# Side-chain swaps in a minibinder against a dienelactone hydrolase family protein

How can a small helical protein fit a surface that mixes aromatic rings and prolines with lysines and acidic groups? This site on a bacterial dienelactone hydrolase family protein poses that problem: nonpolar atoms benefit from burial, while polar groups need partners to replace the water they lose.

Target sequence: MSLRAFCFFLLCLTATPALAGEPLLYKDGDVTLEGYFAHSSAPAPAPVVLIIHQWKGLGDYEKSRADMLAAQGYNAFAIDMYGQGVRPQTQEEAARQAGIYKNNPQLARQRVGAAIDLAKSMSSAGPQIAAIGYCFGGTMALEAARSGADLAAVVSFHGGLSTKAPAAAGAIAAPIMIHHGADDPFVPPAEVAGFEQEMTAAGAQITFYAYKGAVHSFTEKTAGNDPTKGAAYNEEADILSWQRSLSFLERHLKNRADMPENEEKPAPTPMTEPPAAESLTKTP

Starting 86-residue minibinder: MTKLDELADEQDDITDEAMEKQDYKDTQENYDAVKEARDKLQDILDQAEELKDDNKEKLKKLKDLNESYIKGYEKIIKAAKKELEQ

Structure prediction before any mutation:
């Protein structure tokens, strides 16, 4: 037996998951929150990406995305909107929890703000912070952007686009990237039109991708493969949205200070658009 | 709070719950949840059609958004009926 074979076995045993992220307790007022923090593979200080969970609370999906971002050289902070130990196990409980924040934009903005403040306090963190979110978490990331939170970038995946508190003109400093399922019945054409109208009035910098054939939850493999149910995984949209998000984050978190003003390229227009989407774009 | 504001809040609650309560794996449960939401939205639309309110822009936006949801939900309902018949 060669010494190489023995060393290979030993290296495999020592590579066990001590590199996984860890729980991170923090507060928003009297509320104790339990996030998940994955340390950057790059030397400190490194930029922070917040990941905001879907309606069932912080789970394995968000932790997996945090680990992927840490491998890309970011500090990744999967945040907790609900509270320590609040992890809905039923659809009814999840809807009730998500509803608390959807119906109270000021509370939603405050809760994300607590995570931003914690990230800014860390000596291992660079000054640049972004937020990404999935479904409910996409809506929460947009609420943070609407509040004028100190974010370098915001990304929403298959999230609701409406709000009870539209942004004022000039309030949104962060560039925003939207990944929308073009056939998502829970975020229909009229809601998309309302969002575009709000963002235009606010003067916000928006990159908007609509994925043909994709519906709600298109990044979630557990959503099944039948789009006629209104929620389903779409492999092409999942891969493309992630790749585009990584490029967007790199542009705004790693190169912001050194980028020329003309490096901001418009996002590519989707190669195919539904006729309803063309109708919506005719309005000034 | 005006009646128009109440209808808008009710619409938001109905559509948020529908997005979150869908069960894409169980066709009967998905049908039941989306049909209930669609029927509630129709009631909101019926009330909005009869409502007199000075804020005509907000009233129009409420109706347009309601109809946009109903169209999408009806596609889910139609597909679910077809699958349940098989």
């Amino acid at each position: 037996m060669s010494l190489r074979a023995f060393c290979f076995f030993l290296l495999c045993l020592t590579a066990t998951p001590a590199l996984a992220g860890e729980p991170l307790l923090y507060k928003d007022g009297d509320v104790t929150l339990e996030g998940y923090f994955a340390h950057s593979s790059a030397p400190a200080p490194a930029p922070v990406v917040l990941i905001i969970h879907q309606w069932k609370g912080l789970g394995d999906y968000e932790k997996s995305r945090a680990d992927m971002l840490a491998a890309q050289g970011y500090n990744a902070f999967a945040i907790d909107m609900y509270g320590q130990g609040v992890r809905p196990q039923t659809q009814e409980e999840a809807a009730r929890q998500a509803g608390i924040y959807k119906n109270n934009p000021q509370l939603a903005r405050q809760r994300v703000g607590a995570a931003i403040d914690l990230a800014k306090s860390m000596s291992s963190a660079g000054p640049q912070i972004a937020a990404i979110g999935y479904c409910f978490g996409g809506t929460m990331a947009l609420e943070a952007a609407r509040s004028g939170a100190d974010l370098a970038a915001v990304v929403s995946f298959h999230g609701g686009l409406s709000t009870k508190a539209p942004a004022a003109a000039g309030a949104i400093a962060a560039p925003i990237m939207i990944h929308h399922g073009a056939d998502d019945p829970f975020v229909p054409p009229a809601e998309v039109a309302g969002f575009e109208q709000e963002m235009t009035a606010a003067g916000a910098q928006i990159t908007f991708y609509a994925y043909k054939g994709a519906v709600h939850s298109f990044t979630e493999k557990t959503a099944g493969n039948d789009p006629t149910k209104g929620a389903a995984y779409n492999e092409e949209a999942d891969i493309l949205s992630w790749q585009r998000s990584l490029s967007f984050l790199e542009r705004h978190l790693k190169n912001r200070a050194d980028m020329p003003e003309n490096e901001e390229k418009p996002a590519p227009t989707p190669m195919t658009e539904p006729p309803a989407a063309e109708s919506l774009t005719k309005t000034p | 709070m005006t009646k128009l504001d109440e209808l808008a809040d009710e619409q938001d609650d109905i559509t948020d719950e529908a997005m979150e309560k869908q069960d894409y794996k169980d066709t009967q449960e998905n049908y039941d949840a989306v049909k209930e939401a669609r029927d509630k939205l129709q009631d909101i639309l019926d009330q909005a059609e009869e409502l007199k309110d000075d804020n005509k822009e907000k009233l129009k936006k409420l109706k347009d958004l309601n109809e946009s949801y109903i169209k999408g939900y009806e596609k889910i309902i139609k597909a679910a009926k077809k699958e349940l018949e098989q």

All structures and binding outcomes here are computed predictions, and none has been measured.

## Round 1: A18S

Binder A18, in helix 1, grazes target F186. Does the A18S variant bind less well than the starting design?

Yes, far less well in the prediction, so alanine stays. Serine rests against F186 and new polar contacts form nearby, but binder K21 and Q22 lose their backbone hydrogen bonds to target Q91, and Q22 leaves F186. A hydroxyl beside this ring may unsettle the neighboring binder loop.

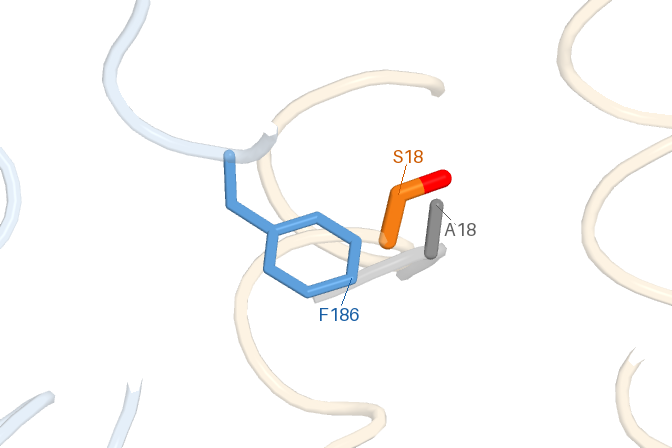
A18S beside target F186, with the old side chain gray, the new one orange and the target blue. The close-ups each come from a single predicted structure, whose polar contacts are dashed; the text counts only contacts that most of the models share.

## Round 2: K21R

Binder K21 ends helix 1 and hydrogen-bonds through its backbone to target Q91. Would K21R make the design bind any differently?

Yes, predicted binding is much weaker, and lysine is kept. The variant has no reliable placement on the target, so contacts cannot explain the loss. Since the charge is preserved, arginine's broader tip might be responsible.

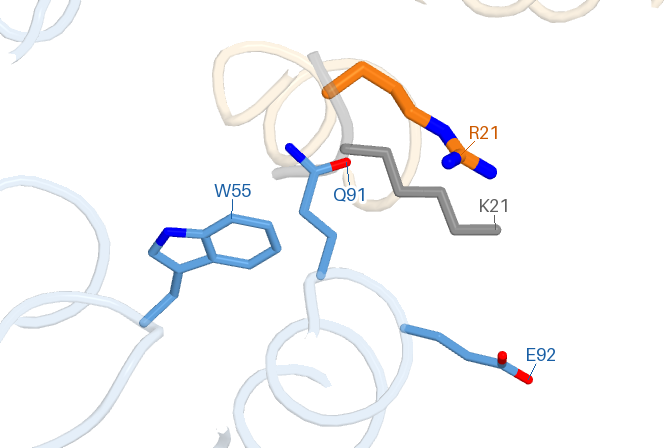
K21R laid onto the earlier design's pose, with target W55, Q91 and E92.

## Round 3: Y73L

Binder Y73, in helix 3, lies against target F186. Does Y73L damage binding?

It does; modelled binding suffers badly, and the swap is dropped. How the variant would dock is uncertain. Leucine is hydrophobic, but it probably cannot replace the reach and flat face of an aromatic ring.

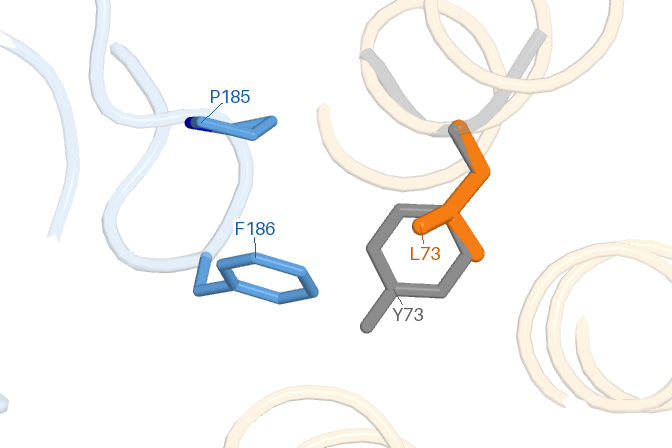
Y73L overlaid on the earlier pose, near target P185 and F186.

## Round 4: Y69N

Binder Y69, also in helix 3, covers target P188 and hydrogen-bonds to target E191. Does Y69N improve binding?

No, it makes predicted binding far worse, so tyrosine remains. No dependable complex emerges. Asparagine can form hydrogen bonds, but it is likely too small to cover the proline and reach the glutamate.

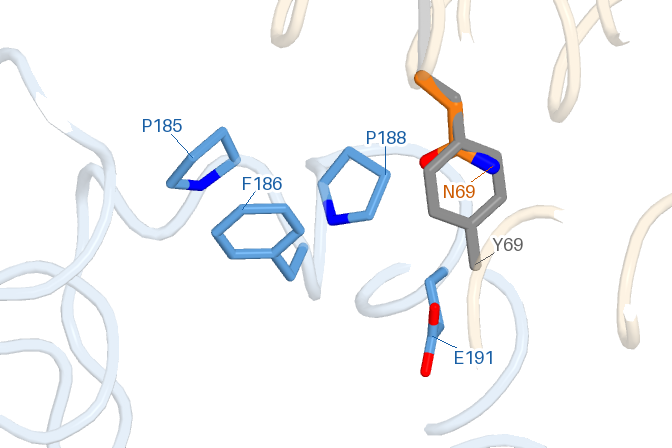
Y69N placed on the earlier pose, with target P185, F186, P188 and E191.

## Round 5: E20D

Binder E20, in helix 1, touches target W55 and A95 and forms a salt bridge with target K102. Does E20D leave binding better or worse than in the best design so far?

Much worse, as computed, and the swap is discarded. The binder's position becomes uncertain. Aspartate keeps the charge but is one carbon shorter, which suggests that reach matters here.

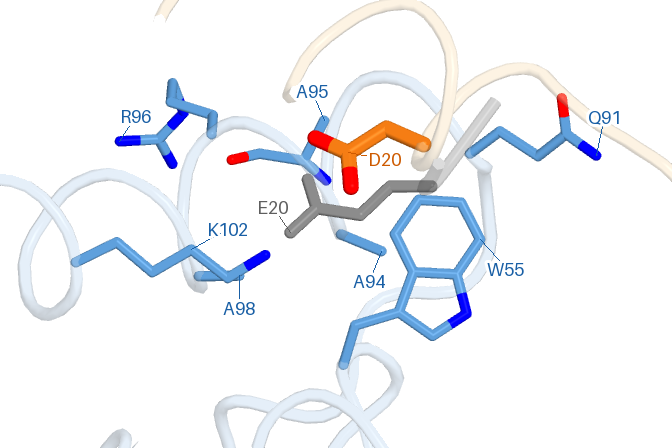
E20D laid onto the earlier pose, among target residues including W55, A95 and K102.

## Round 6: L65V

Binder L65, in helix 3, leans on target A190 and E191. Does the L65V variant bind less well than the best design so far?

Yes, it is predicted to bind far less well, and leucine stays. With no trustworthy bound arrangement, any explanation is tentative: valine is shorter, and its branching near the backbone suits helices less well.

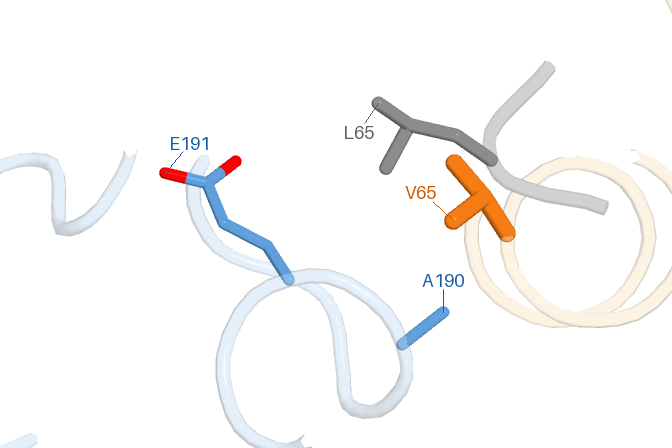
L65V beside target A190 and E191.

## Round 7: Y69M

Binder Y69 in helix 3 offers its ring to target P188 and its hydroxyl to target E191. Would Y69M change how the design binds?

Yes, expected binding is far weaker, so tyrosine is retained. This variant also lacks a reliable placement. Neither polar asparagine nor nonpolar methionine substitutes, suggesting that the position needs tyrosine's ring, its hydroxyl, or both.

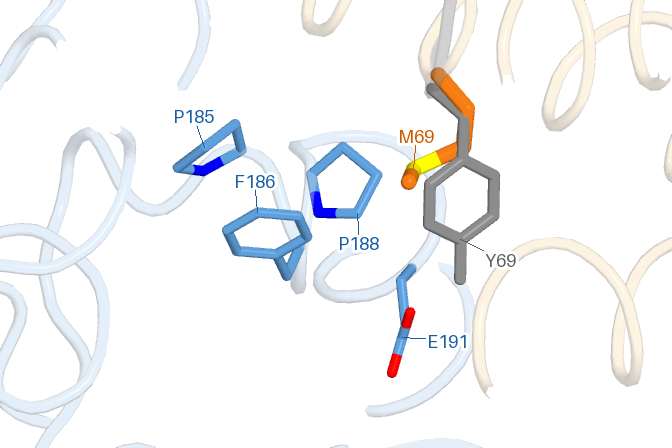
Y69M overlaid on the earlier pose, with target P185, F186, P188 and E191.

## Round 8: Q22S

Binder Q22, in the loop after helix 1, touches target F186 and hydrogen-bonds through its backbone to target Q91. Does Q22S harm binding?

It doesn't; predicted binding improves, and this becomes the best design so far. Serine keeps the F186 contact, though the backbone bonds from binder positions 21 and 22 to Q91 disappear. Binder Y24 shifts from target A223 to Q91, binder A18 settles against F186, and binder K61 hydrogen-bonds to target Q197. The smaller side chain may let the loop seat more comfortably.

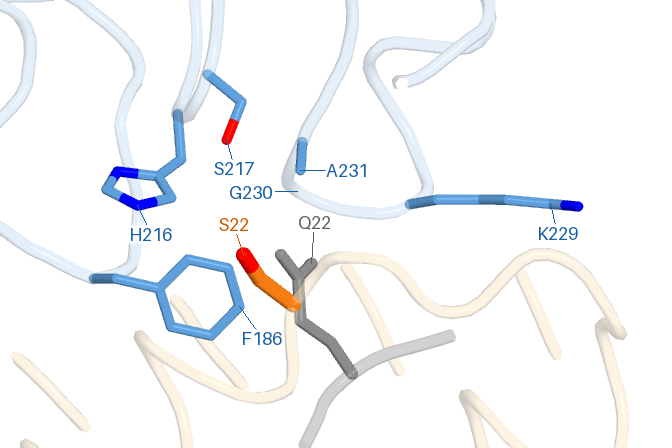
Q22S among target residues including F186, H216, S217 and K229.

## Round 9: E20Y

In the design carrying Q22S, E20 of binder helix 1 touches target W55 and pairs with target K102. Does E20Y improve binding?

Yes, computed binding improves, and Q22S+E20Y is carried forward. Tyrosine gives up the salt bridge but nestles against target W55, A98 and F136, and its backbone hydrogen-bonds to W55. Elsewhere, binder K25 and K61 lose hydrogen bonds, while contacts with target F186 and K229 grow. A large ring probably fills this hydrophobic patch better than either acidic side chain.

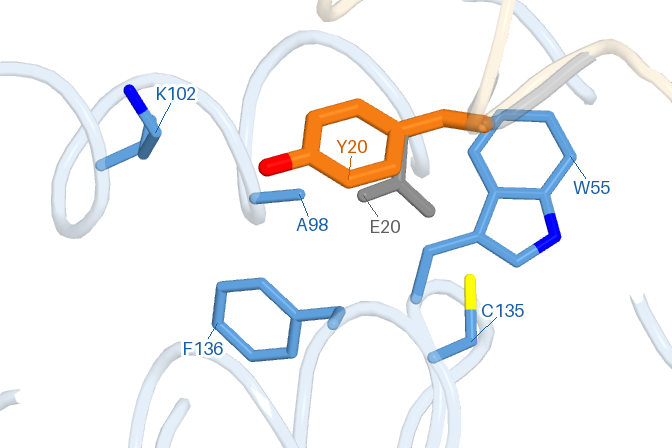
E20Y with target W55, A98, K102, C135 and F136.

## Round 10: D9N

Binder D9, in helix 1, forms a salt bridge with target K164. Is binding better or worse with D9N?

Neither; predicted binding looks about equal, and aspartate stays. Asparagine hydrogen-bonds to the same lysine, so a neutral polar partner seems sufficient, perhaps because binder D12 also pairs with K164.

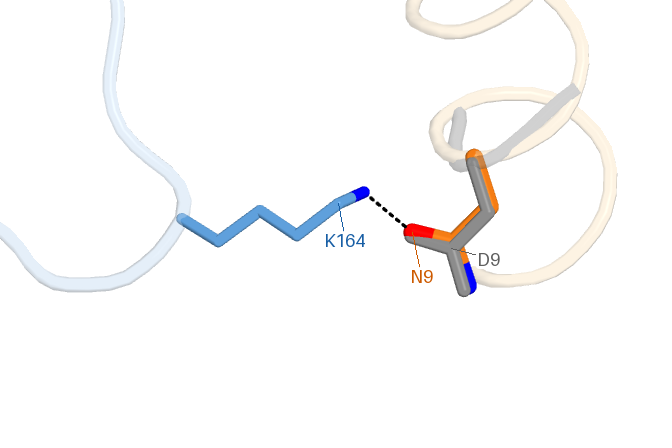
D9N beside target K164.

## Round 11: I76W

Binder I76, in helix 3, fits against target P185, F186, K229 and G230. Does the I76W variant bind less well than the best design so far?

Yes, modelled binding falls sharply, and isoleucine is kept. Tryptophan touches the same residues, but binder A18, M19 and K21 lose contact with target F186, G160 and W55, respectively. Its bulk may lever helix 1 away from the surface.

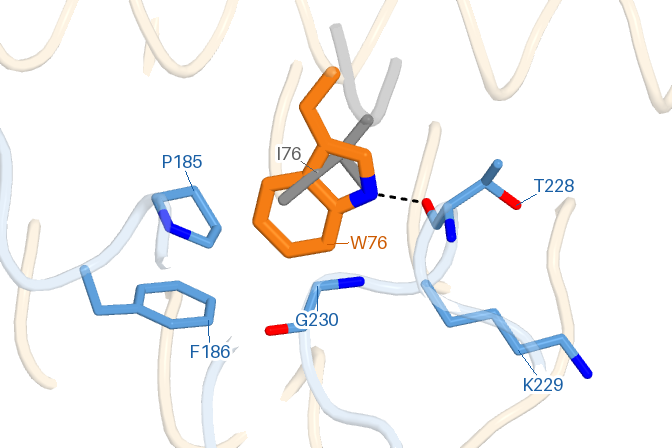
I76W with target P185, F186, T228, K229 and G230.

## Round 12: E17L

Binder E17, in helix 1, only brushes target A95. Would E17L make any difference to binding?

Essentially none is predicted, so glutamate remains. Leucine skims target W55 and A95, while binder D23 loses its salt bridge to target K56 and binder Y69 leaves target F186. The position is probably too peripheral for added hydrophobicity to pay.

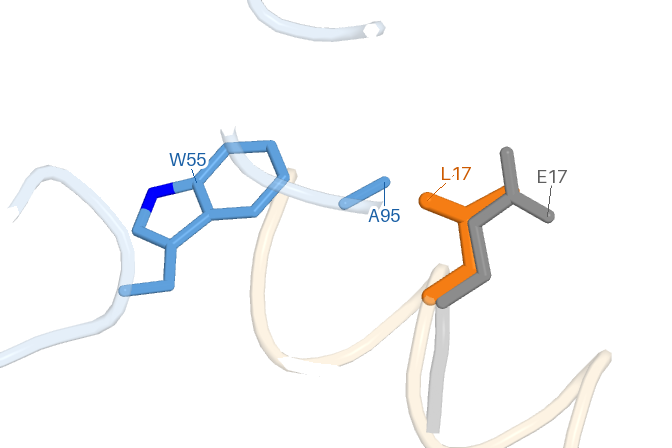
E17L near target W55 and A95.

## Round 13: E17S

The same helix 1 glutamate, with its glancing contact to target A95, now becomes serine. Does E17S damage binding?

It doesn't; computed binding is stable, and the best design so far is unchanged. Serine makes no lasting contact with the target. Similar results for acidic, hydrophobic and small polar residues suggest that this side chain contributes little.

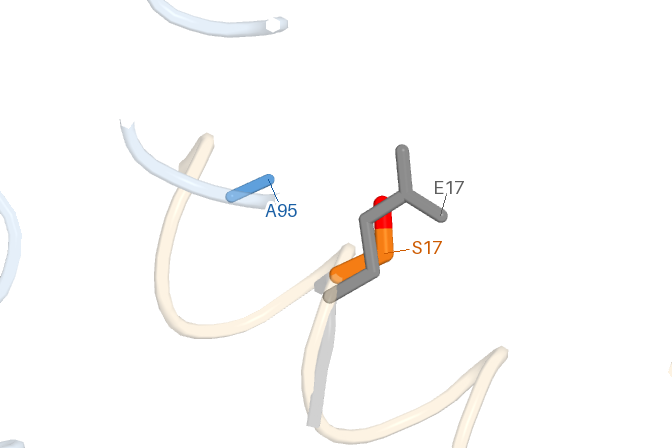
E17S near target A95.

## Round 14: E83Q

Binder E83, late in helix 3, forms a salt bridge with target K229 but lies close to the negative charge of target D226. Does E83Q improve binding?

No, it is roughly neutral in the prediction and is not kept. Glutamine hydrogen-bonds to target D226 and T228. These bonds and the relief from repulsion may just offset the lost salt bridge.

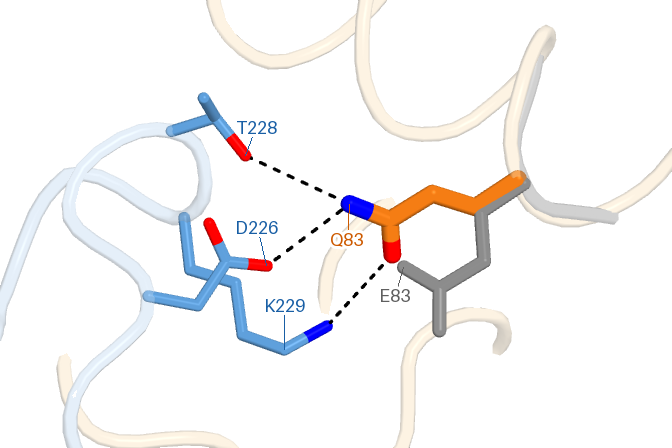
E83Q with target D226, T228 and K229.

## Round 15: K25Q

Binder K25, in the loop before helix 2, hydrogen-bonds to the backbone of target T222 and rests on target A223. Does K25Q leave binding better or worse?

Neither; modelled binding is about the same, and lysine stays. Glutamine bonds to the backbone of A223 instead, apparently trading one polar contact for a comparable one.

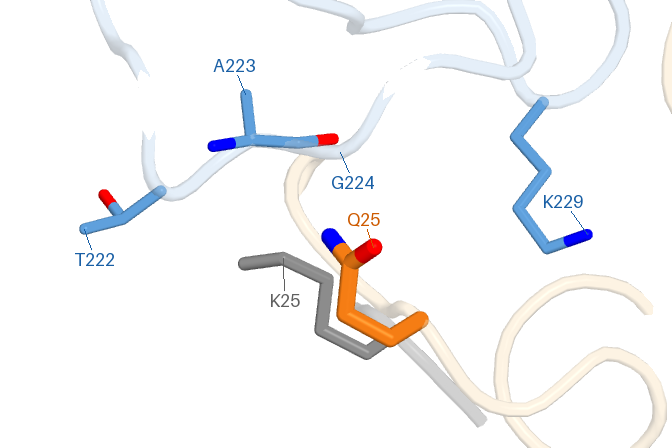
K25Q with target T222, A223, G224 and K229.

## What this target wants from a binder

The best design overall carries E20Y+Q22S and is predicted to bind far better than the start, with a confidently modelled interface.

Final sequence: MTKLDELADEQDDITDEAMYKSDYKDTQENYDAVKEARDKLQDILDQAEELKDDNKEKLKKLKDLNESYIKGYEKIIKAAKKELEQ

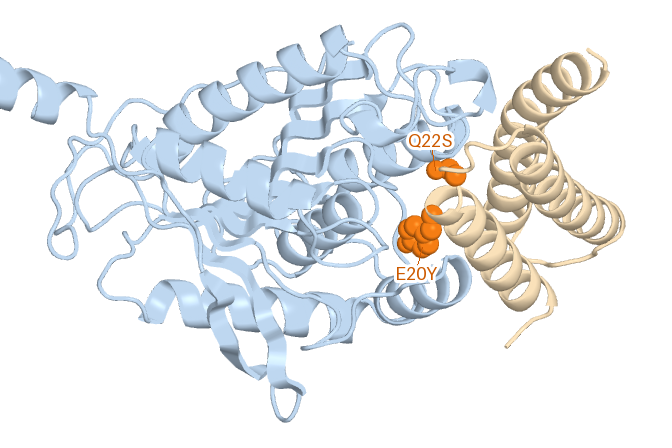
The whole final complex, with the target pale blue, the binder pale orange and the side chains that differ from the start as orange spheres.

The predictions favor a closely fitted, largely nonpolar surface around target F186, supplied by binder A18, M19, S22, Y69, Y73 and I76. They prefer a large aromatic residue at binder position 20, facing target W55, A98 and F136, and small serine over glutamine at loop position 22. Along binder helix 3, they favor leucine at 65, tyrosines at 69 and 73, and medium-sized isoleucine at 76.

The edges appear more forgiving. Binder positions 9, 25 and 83 accept neutral amides that hydrogen-bond to the target, and position 17 tolerates varied chemistry, all without predicted gain.

The predictions argue against shortening binder residues 20 or 65, removing the rings at 69 or 73, adding a hydroxyl at 18, or putting tryptophan at 76. Even swaps that preserve charge, such as E20D and K21R, can be very costly to predicted binding.